# Substitutions in a minibinder against a GNAT family N-acetyltransferase

The starting design is a 65-residue minibinder that sets its strands and C-terminal tail against a GNAT family N-acetyltransferase from the Bacteroidota/Chlorobiota group.

Target sequence: MIRKLQSKDRKEIEKIIYQIENFTDEEKSVALELIDEALNKPEQNYYNIFVYEEDGKILGYHCVGKRALTDGVFDLYWIVVAPFAQDKGIGKVLLEHCENFVKENKGRWLFAETSSKDSYIATRNFYMRNNYSIVTQIKDFYRVGDSLIVFGKYFKT

Starting binder: MTFAEILEKFKESDGVILLGRLGDKDTATVIELLDDNRRLVTNYVKDLDSDEWKLVEERIEYRSR

Structure prediction before any mutation:
Amino acid sequence: MIRKLQSKDRKEIEKIIYQIENFTDEEKSVALELIDEALNKPEQNYYNIFVYEEDGKILGYHCVGKRALTDGVFDLYWIVVAPFAQDKGIGKVLLEHCENFVKENKGRWLFAETSSKDSYIATRNFYMRNNYSIVTQIKDFYRVGDSLIVFGKYFKT
Amino acid sequence: MTFAEILEKFKESDGVILLGRLGDKDTATVIELLDDNRRLVTNYVKDLDSDEWKLVEERIEYRSR
Repeated sequence: MIRKLQSKDRKEIEKIIYQIENFTDEEKSVALELIDEALNKPEQNYYNIFVYEEDGKILGYHCVGKRALTDGVFDLYWIVVAPFAQDKGIGKVLLEHCENFVKENKGRWLFAETSSKDSYIATRNFYMRNNYSIVTQIKDFYRVGDSLIVFGKYFKT
Repeated sequence: MTFAEILEKFKESDGVILLGRLGDKDTATVIELLDDNRRLVTNYVKDLDSDEWKLVEERIEYRSR
């Protein structure tokens, strides 16, 4: 079952994030800063966080929001599956929920910002398998050798 | 603030400016990379008949994963 993030989820999500071996310490830190911004600023509308819960256990979450100053453009900021729950199709379920959120909110585009780095190969394949296309690339956007790759999916309205 | 003043303010920043249009307004989004995982996003709008850009929002945006 997928539901909106609640403050009680914070400790469990922190444990999940610290179990993700291929996240750097800084990536773990920003993941939690994003969660805390969503929890501490209840009036904000750009970080909408939904958790996948089964039998009282969080298996993953996603974060989606409308891009400011656009007509129907949304960003999928984060999609996370707990290490113990990987390879069970949970990422696809979270992605489908995110897409439905976009459609329900009159969205035309959903973008996912990724990276050219080798550590993002599985992420890029995930979006390609789910019928996302590369819509733009910006060479060395983050630093030399770390380019921005944006995947996108268009929904008719 | 004029667009030239926006450019001057951000000329030393690592980042991009995204220009667009929403309805009857021009839009500008300034993205400044603060570090590998954080960026400052500053949104401006301008009426089509004006040279005055107005700040709408400024916030930290975390790198997507």

Binder L22, T27, N43 and V45 gather around target loop residue L69, while binder V16 and L33 meet target F141. The binder's last strand and tail run past target Y47, Y77 and W78, and several binder arginines pair with target carboxylates.

All structures and binding effects here are computed; none comes from experiment. Each candidate modifies the parent, the best design so far.

## L22D, R38N and R39H

Problem: Binder L22 rests on target L69, T70 and D71. Binder R38 forms salt bridges with target E26 and E33, and binder R39 with target E113. Is predicted binding weaker or stronger with L22D, R38N and R39H?

Solution: Much weaker, so the parent stays. No reliable placement emerges. Lost hydrophobic contact and lost charge pairing are both plausible causes.

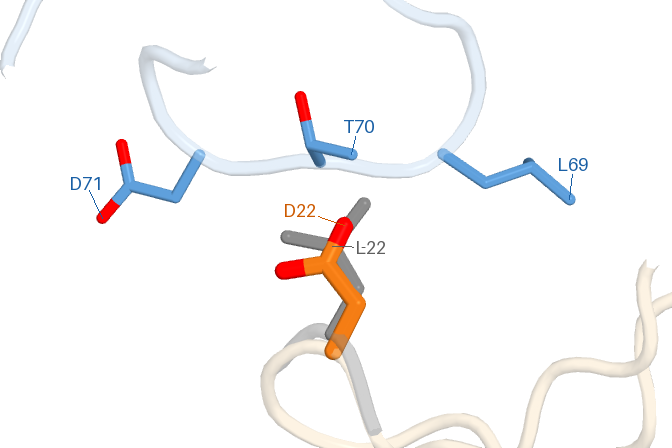
L22D overlaid on the parent's pose, with the old side chain gray, the new one orange, and target L69, T70 and D71 blue. Dashes in these pictures mark polar contacts in a single prediction; only those that persist from model to model count as bonds in the text.

## Y44M, E57S and R65E

Problem: Binder Y44 and E57 graze target L69 and A68, respectively. Binder R65 pairs with target E27 and touches target F23, W78 and Y120. Do Y44M, E57S and R65E favour or disfavour modelled complex formation?

Solution: They disfavour it. Binder M44 remains marginal and S57 has no steady partner. Binder E65 hydrogen-bonds to target Y120 but approaches target E27, suggesting that repulsion replaces attraction.

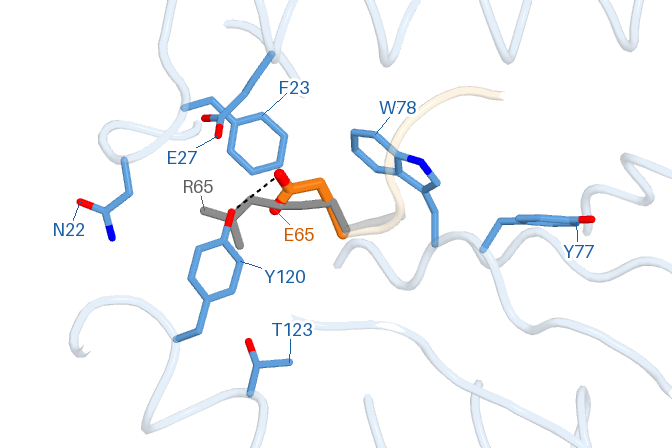
R65E beside target F23, E27, W78 and Y120.

## R63E

Problem: Binder R63 lies against target Y142 and forms a salt bridge with target D146. Does R63E compromise predicted binding relative to the parent?

Solution: Yes, severely. The glutamate hydrogen-bonds to target Y142 but loses the bridge and sits near target E113. A negative charge probably suits these acidic surroundings poorly.

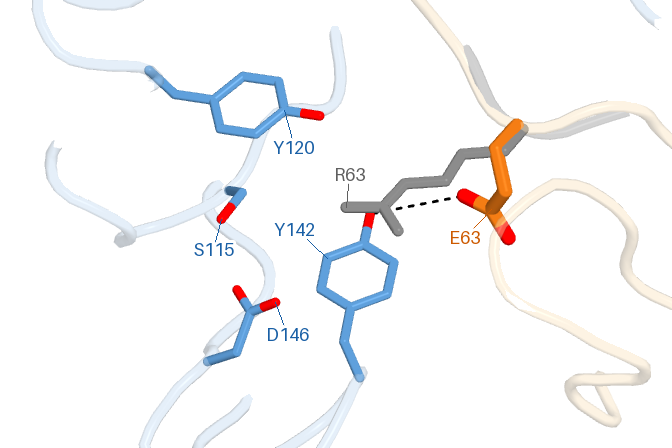
R63E with target S115, Y120, Y142 and D146.

## Y62L

Problem: Binder Y62 touches target V30, E33, L34 and Y47. Is Y62L expected to reduce binding?

Solution: No, binding roughly holds, and the parent stays. Leucine keeps contact with target E33 and L34 and the backbone hydrogen bond to target Y47, so the aromatic ring appears dispensable.

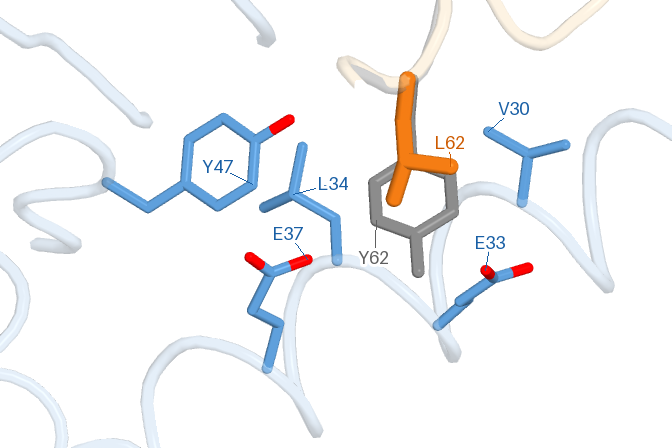
Y62L among target V30, E33, L34 and Y47.

## L22D and R63T

Problem: Binder L22 meets the target's L69 loop, and binder R63 pairs with target D146. Report the expected binding outcome of L22D with R63T.

Solution: Likely much impaired relative to the parent. The modelled arrangement is too uncertain to interpret, though charging a hydrophobic contact and removing a salt bridge could each hurt.

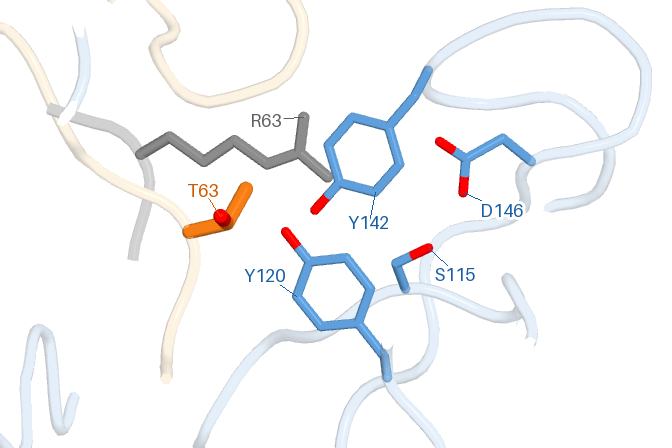
R63T near target Y120, Y142 and D146.

## N43V, Y62F and R63Q

Problem: Binder N43 touches target L69, binder Y62 the target helix around L34, and binder R63 target Y142 and D146. Is predicted binding weaker or stronger with N43V, Y62F and R63Q?

Solution: Far weaker, with no dependable binding geometry. Losing the arginine is a reasonable suspect given R63E, but the three effects cannot be separated.

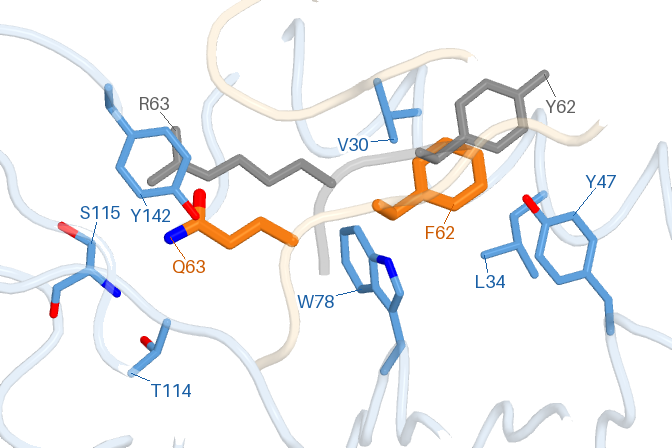
Y62F and R63Q with target V30, L34, Y47, W78 and Y142.

## S64G

Problem: Binder S64 touches target Y77 and E113 and hydrogen-bonds to that tyrosine's backbone. Is modelled complex formation favoured or disfavoured by S64G?

Solution: Favoured, and this candidate becomes the parent. Glycine bonds backbone to backbone with target Y77. Binder L33 gains target Y142 and binder R39 gains target F141, while binder R63 leaves target W78 and Y142. Glycine's conformational freedom may let the tail settle differently.

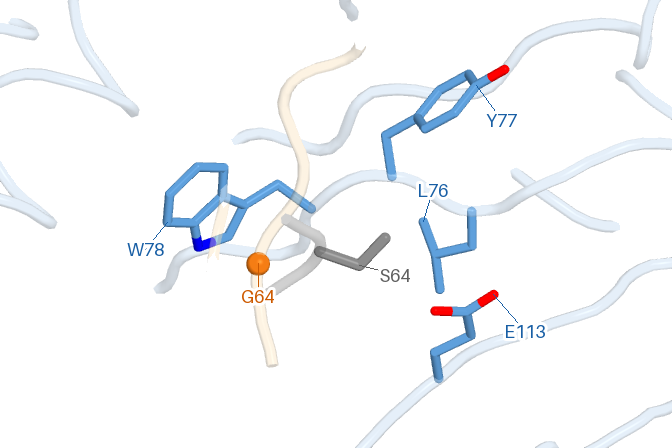
S64G beside target L76, Y77, W78 and E113.

## L33Q, Y44H and R59E

Problem: Binder L33 lies against target F141 and Y142, binder Y44 grazes target L69, and binder R59 rests on target Y46. Do L33Q, Y44H and R59E compromise predicted binding?

Solution: Yes, greatly. Binder Q33 keeps only target F141, binder H44 stays marginal, and binder E59 approaches target E37. Poorer hydrophobic packing and charge repulsion may both contribute.

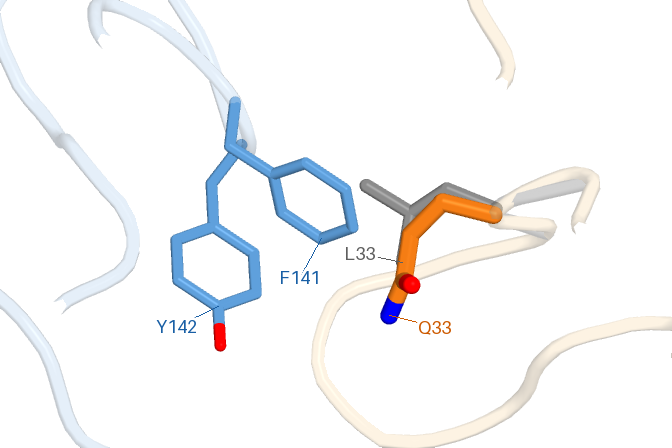
L33Q with target F141 and Y142.

## T29H and Y62L

Problem: Binder T29 only brushes target L69. Binder Y62 lies along the target helix, now hydrogen-bonding to target E33. Do T29H and Y62L reduce predicted binding?

Solution: No, they increase it, and both carry forward. Binder H29 contacts target L69 and hydrogen-bonds to the backbone of target A68, while binder L62 covers target V30, E33 and L34. Histidine seems the likelier contributor, since Y62L alone is neutral, although in an earlier parent.

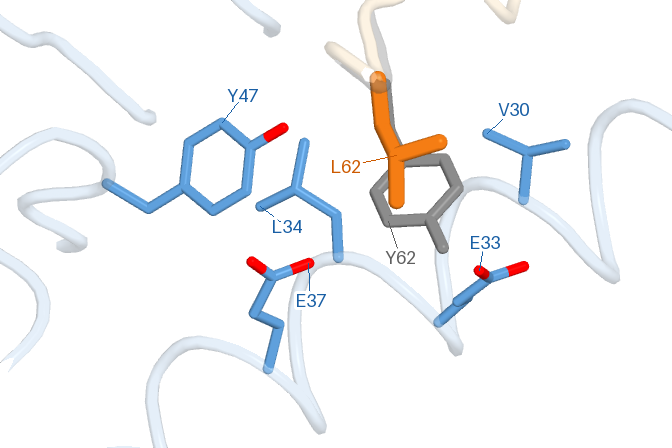
Y62L beside target V30, E33, L34 and Y47.

## D35T, I60E and E61V

Problem: Binder D35 has no steady partner, binder I60 skims target Y47, and binder E61 touches target Y77 near target D75. Report the expected binding outcome of D35T, I60E and E61V.

Solution: Likely improved, and all three enter the parent. Binder T35 hydrogen-bonds to target E26, and binder V61 keeps target Y77 without facing target D75 with a like charge. These changes may outweigh the new proximity of binder E60 to target E33.

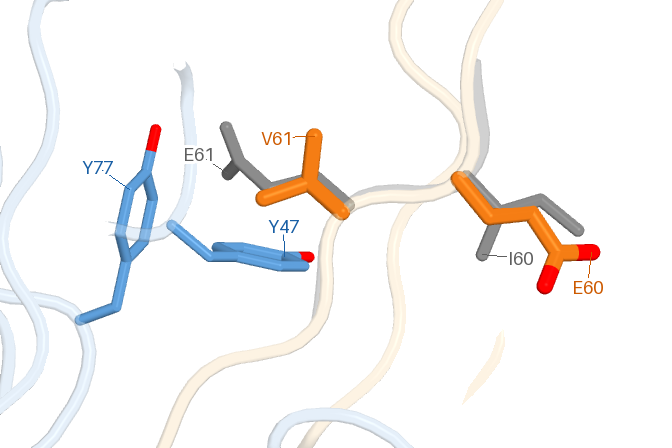
E61V and I60E with target Y47 and Y77.

## T35N and V61Q

Problem: Binder T35 hydrogen-bonds to target E26, and binder V61 meets target Y77. Is predicted binding weaker or stronger with T35N and V61Q?

Solution: Neither, so the parent stays. Both contacts survive, suggesting that other uncharged side chains can fill these roles.

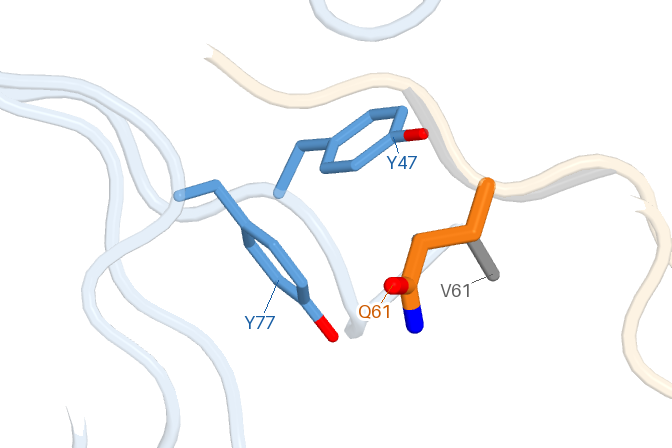
V61Q beside target Y47 and Y77.

## R59F

Problem: Binder R59 leans on target Y46. Does R59F favour or disfavour modelled complex formation?

Solution: Neither; formation is essentially unaffected. Phenylalanine leaves target Y46 and only grazes target A68, so the arginine's contact apparently contributes little. The parent is kept.

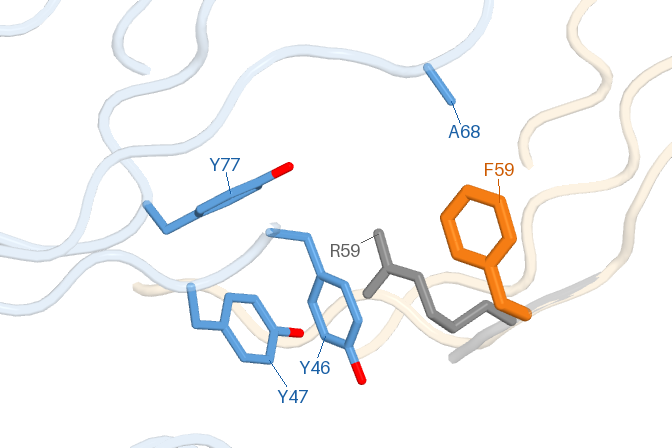
R59F with target Y46, Y47, A68 and Y77.

## K54E and V61I

Problem: Binder K54 makes no lasting target contact, and binder V61 touches target Y77. Do K54E and V61I compromise predicted binding?

Solution: No, the candidate matches the parent without replacing it. Binder E54 also lacks a partner, which probably makes the charge reversal harmless, and binder I61 retains target Y77.

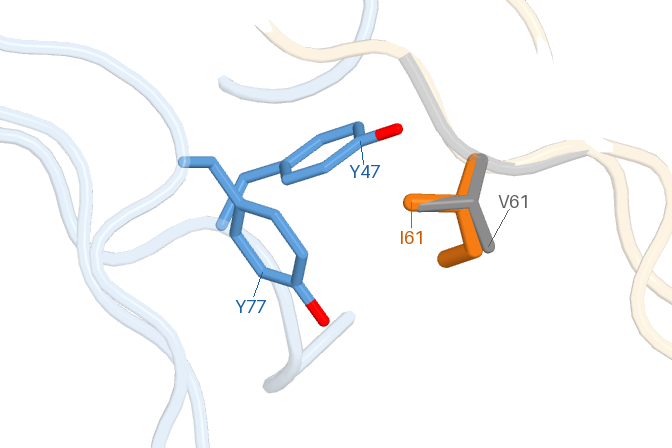
V61I near target Y47 and Y77.

## R65K

Problem: Binder R65 now lies against target T114, Y120 and Y142, pairing with target D146 near target R143. Is R65K expected to reduce binding?

Solution: No, binding holds, and the parent stays. Lysine preserves the salt bridge and both tyrosine contacts, so either long, positive side chain seems adequate.

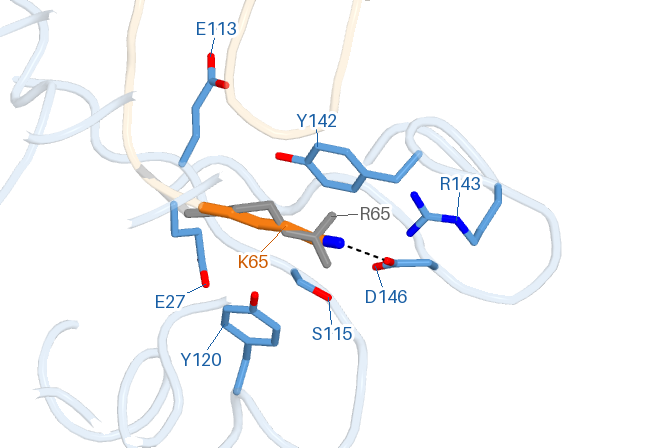
R65K among target S115, Y120, Y142, R143 and D146.

## H29Y and R63A

Problem: Binder H29 touches target R67 and L69 and bonds to the backbone of target A68. Binder R63 now forms salt bridges with target D75 and E113. Report the expected binding outcome of H29Y with R63A.

Solution: Likely greatly impaired. Binder Y29 retains only target R67, and binder A63 merely brushes target Y77 and W78. Both sites lose polar anchoring, and either loss could matter.

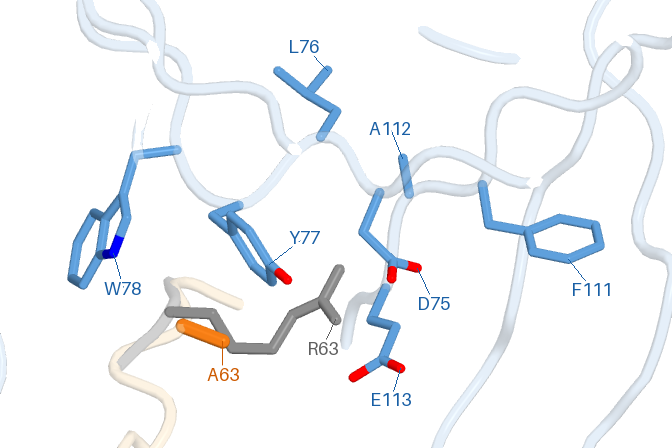
R63A with target D75, L76, Y77, W78 and E113.

## V56Y, V61F and R65K

Problem: Binder V56 touches target L69, binder V61 touches target Y77, and binder R65 pairs with target D146. Is predicted binding weaker or stronger with V56Y, V61F and R65K?

Solution: Neither, and the parent remains. Those contacts persist, and binder F61 also reaches target Y46 and Y47. The extra bulk appears tolerated but brings no net gain in this combination.

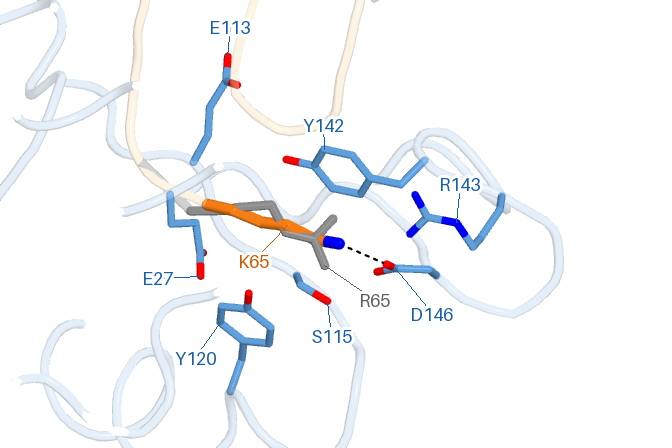
R65K beside target Y120, Y142 and D146.

## H29Y, R59E and L62K

Problem: Binder H29 engages target R67, A68 and L69, binder R59 meets target Y46, and binder L62 covers target V30, E33 and L34. Is modelled complex formation favoured or disfavoured by H29Y, R59E and L62K?

Solution: Strongly disfavoured. Binder K62 adds a salt bridge to target E37, but binder Y29 loses target A68 and L69, and binder E59 scarcely reaches target Y46. Those losses, or a charge beside hydrophobic helix residues, may outweigh the bridge.

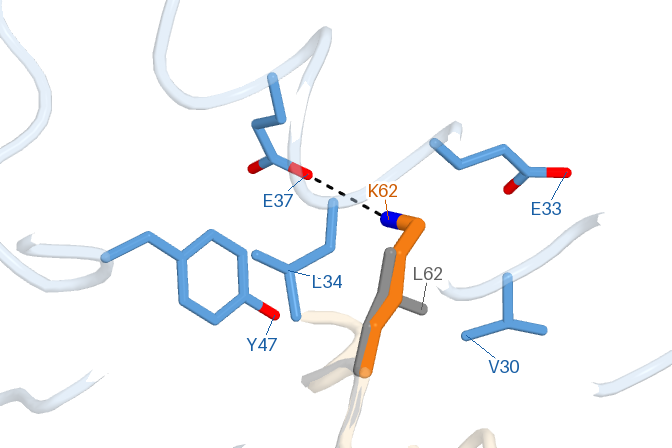
L62K with target V30, E33, L34, E37 and Y47.

## T35Y and R39F

Problem: Binder T35 hydrogen-bonds to target E26. Binder R39 pairs with target E113, touches target F141 and hydrogen-bonds to target Y142. Do T35Y and R39F compromise predicted binding?

Solution: Yes. The rings still touch target E26 and F141, respectively, but the salt bridge and both hydrogen bonds disappear. Packing alone probably cannot replace them.

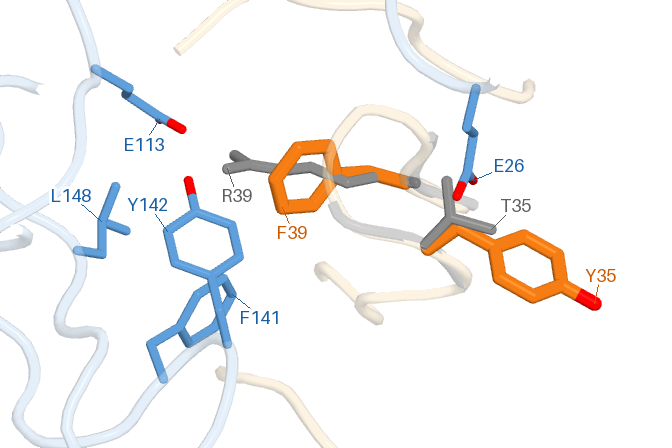
R39F and T35Y near target E26, E113, F141 and Y142.

## R63F

Problem: Binder R63 bridges target D75 and E113, lies against target Y77 and hydrogen-bonds to the backbone of target L76. Does R63F reduce predicted binding?

Solution: Yes, it reduces it. Phenylalanine still touches target D75, Y77 and E113 but makes none of the polar bonds. As with the other replacements here, lost positive charge is a likely cost.

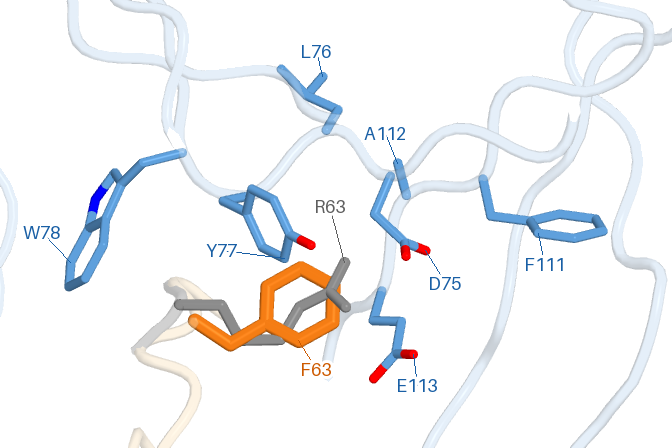
R63F among target D75, L76, Y77 and E113.

## What this target wants from a binder

The best design comes from the D35T, I60E and E61V candidate, which inherits S64G, T29H and Y62L. It is predicted to bind far better than the start, with a confidently modelled interface.

Final binder: MTFAEILEKFKESDGVILLGRLGDKDTAHVIELLTDNRRLVTNYVKDLDSDEWKLVEEREVLRGR

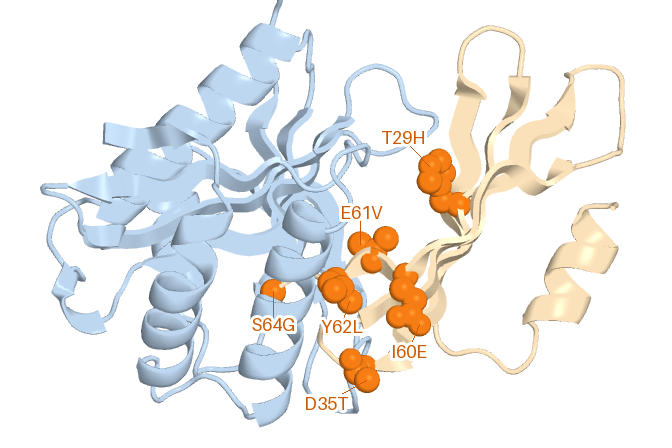
The final complex, with the target pale blue, the binder pale orange and side chains that differ from the start as orange spheres.

The predictions favour long, positive side chains facing the target's acids: binder R63 at target D75 and E113, binder R39 at target E113, and arginine or lysine at binder position 65 near target D146. Single substitutions most directly support arginine at binder position 63 and the flexible glycine beside it.

Around target L69, the models favour binder L22 and H29, and against target F141 and Y142, binder L33, although this evidence comes from combined substitutions. Binder position 62 accepts leucine or tyrosine against the target helix, position 61 takes varied uncharged residues against target Y77, and position 35 suits a small, neutral hydrogen-bond donor facing target E26.

The predictions argue against acidic residues at binder positions 63 and 65, and less certainly at 22 and 59. They also discourage trading salt bridges or hydrogen bonds for aromatic bulk at binder position 63, and probably at 29, 35 and 39.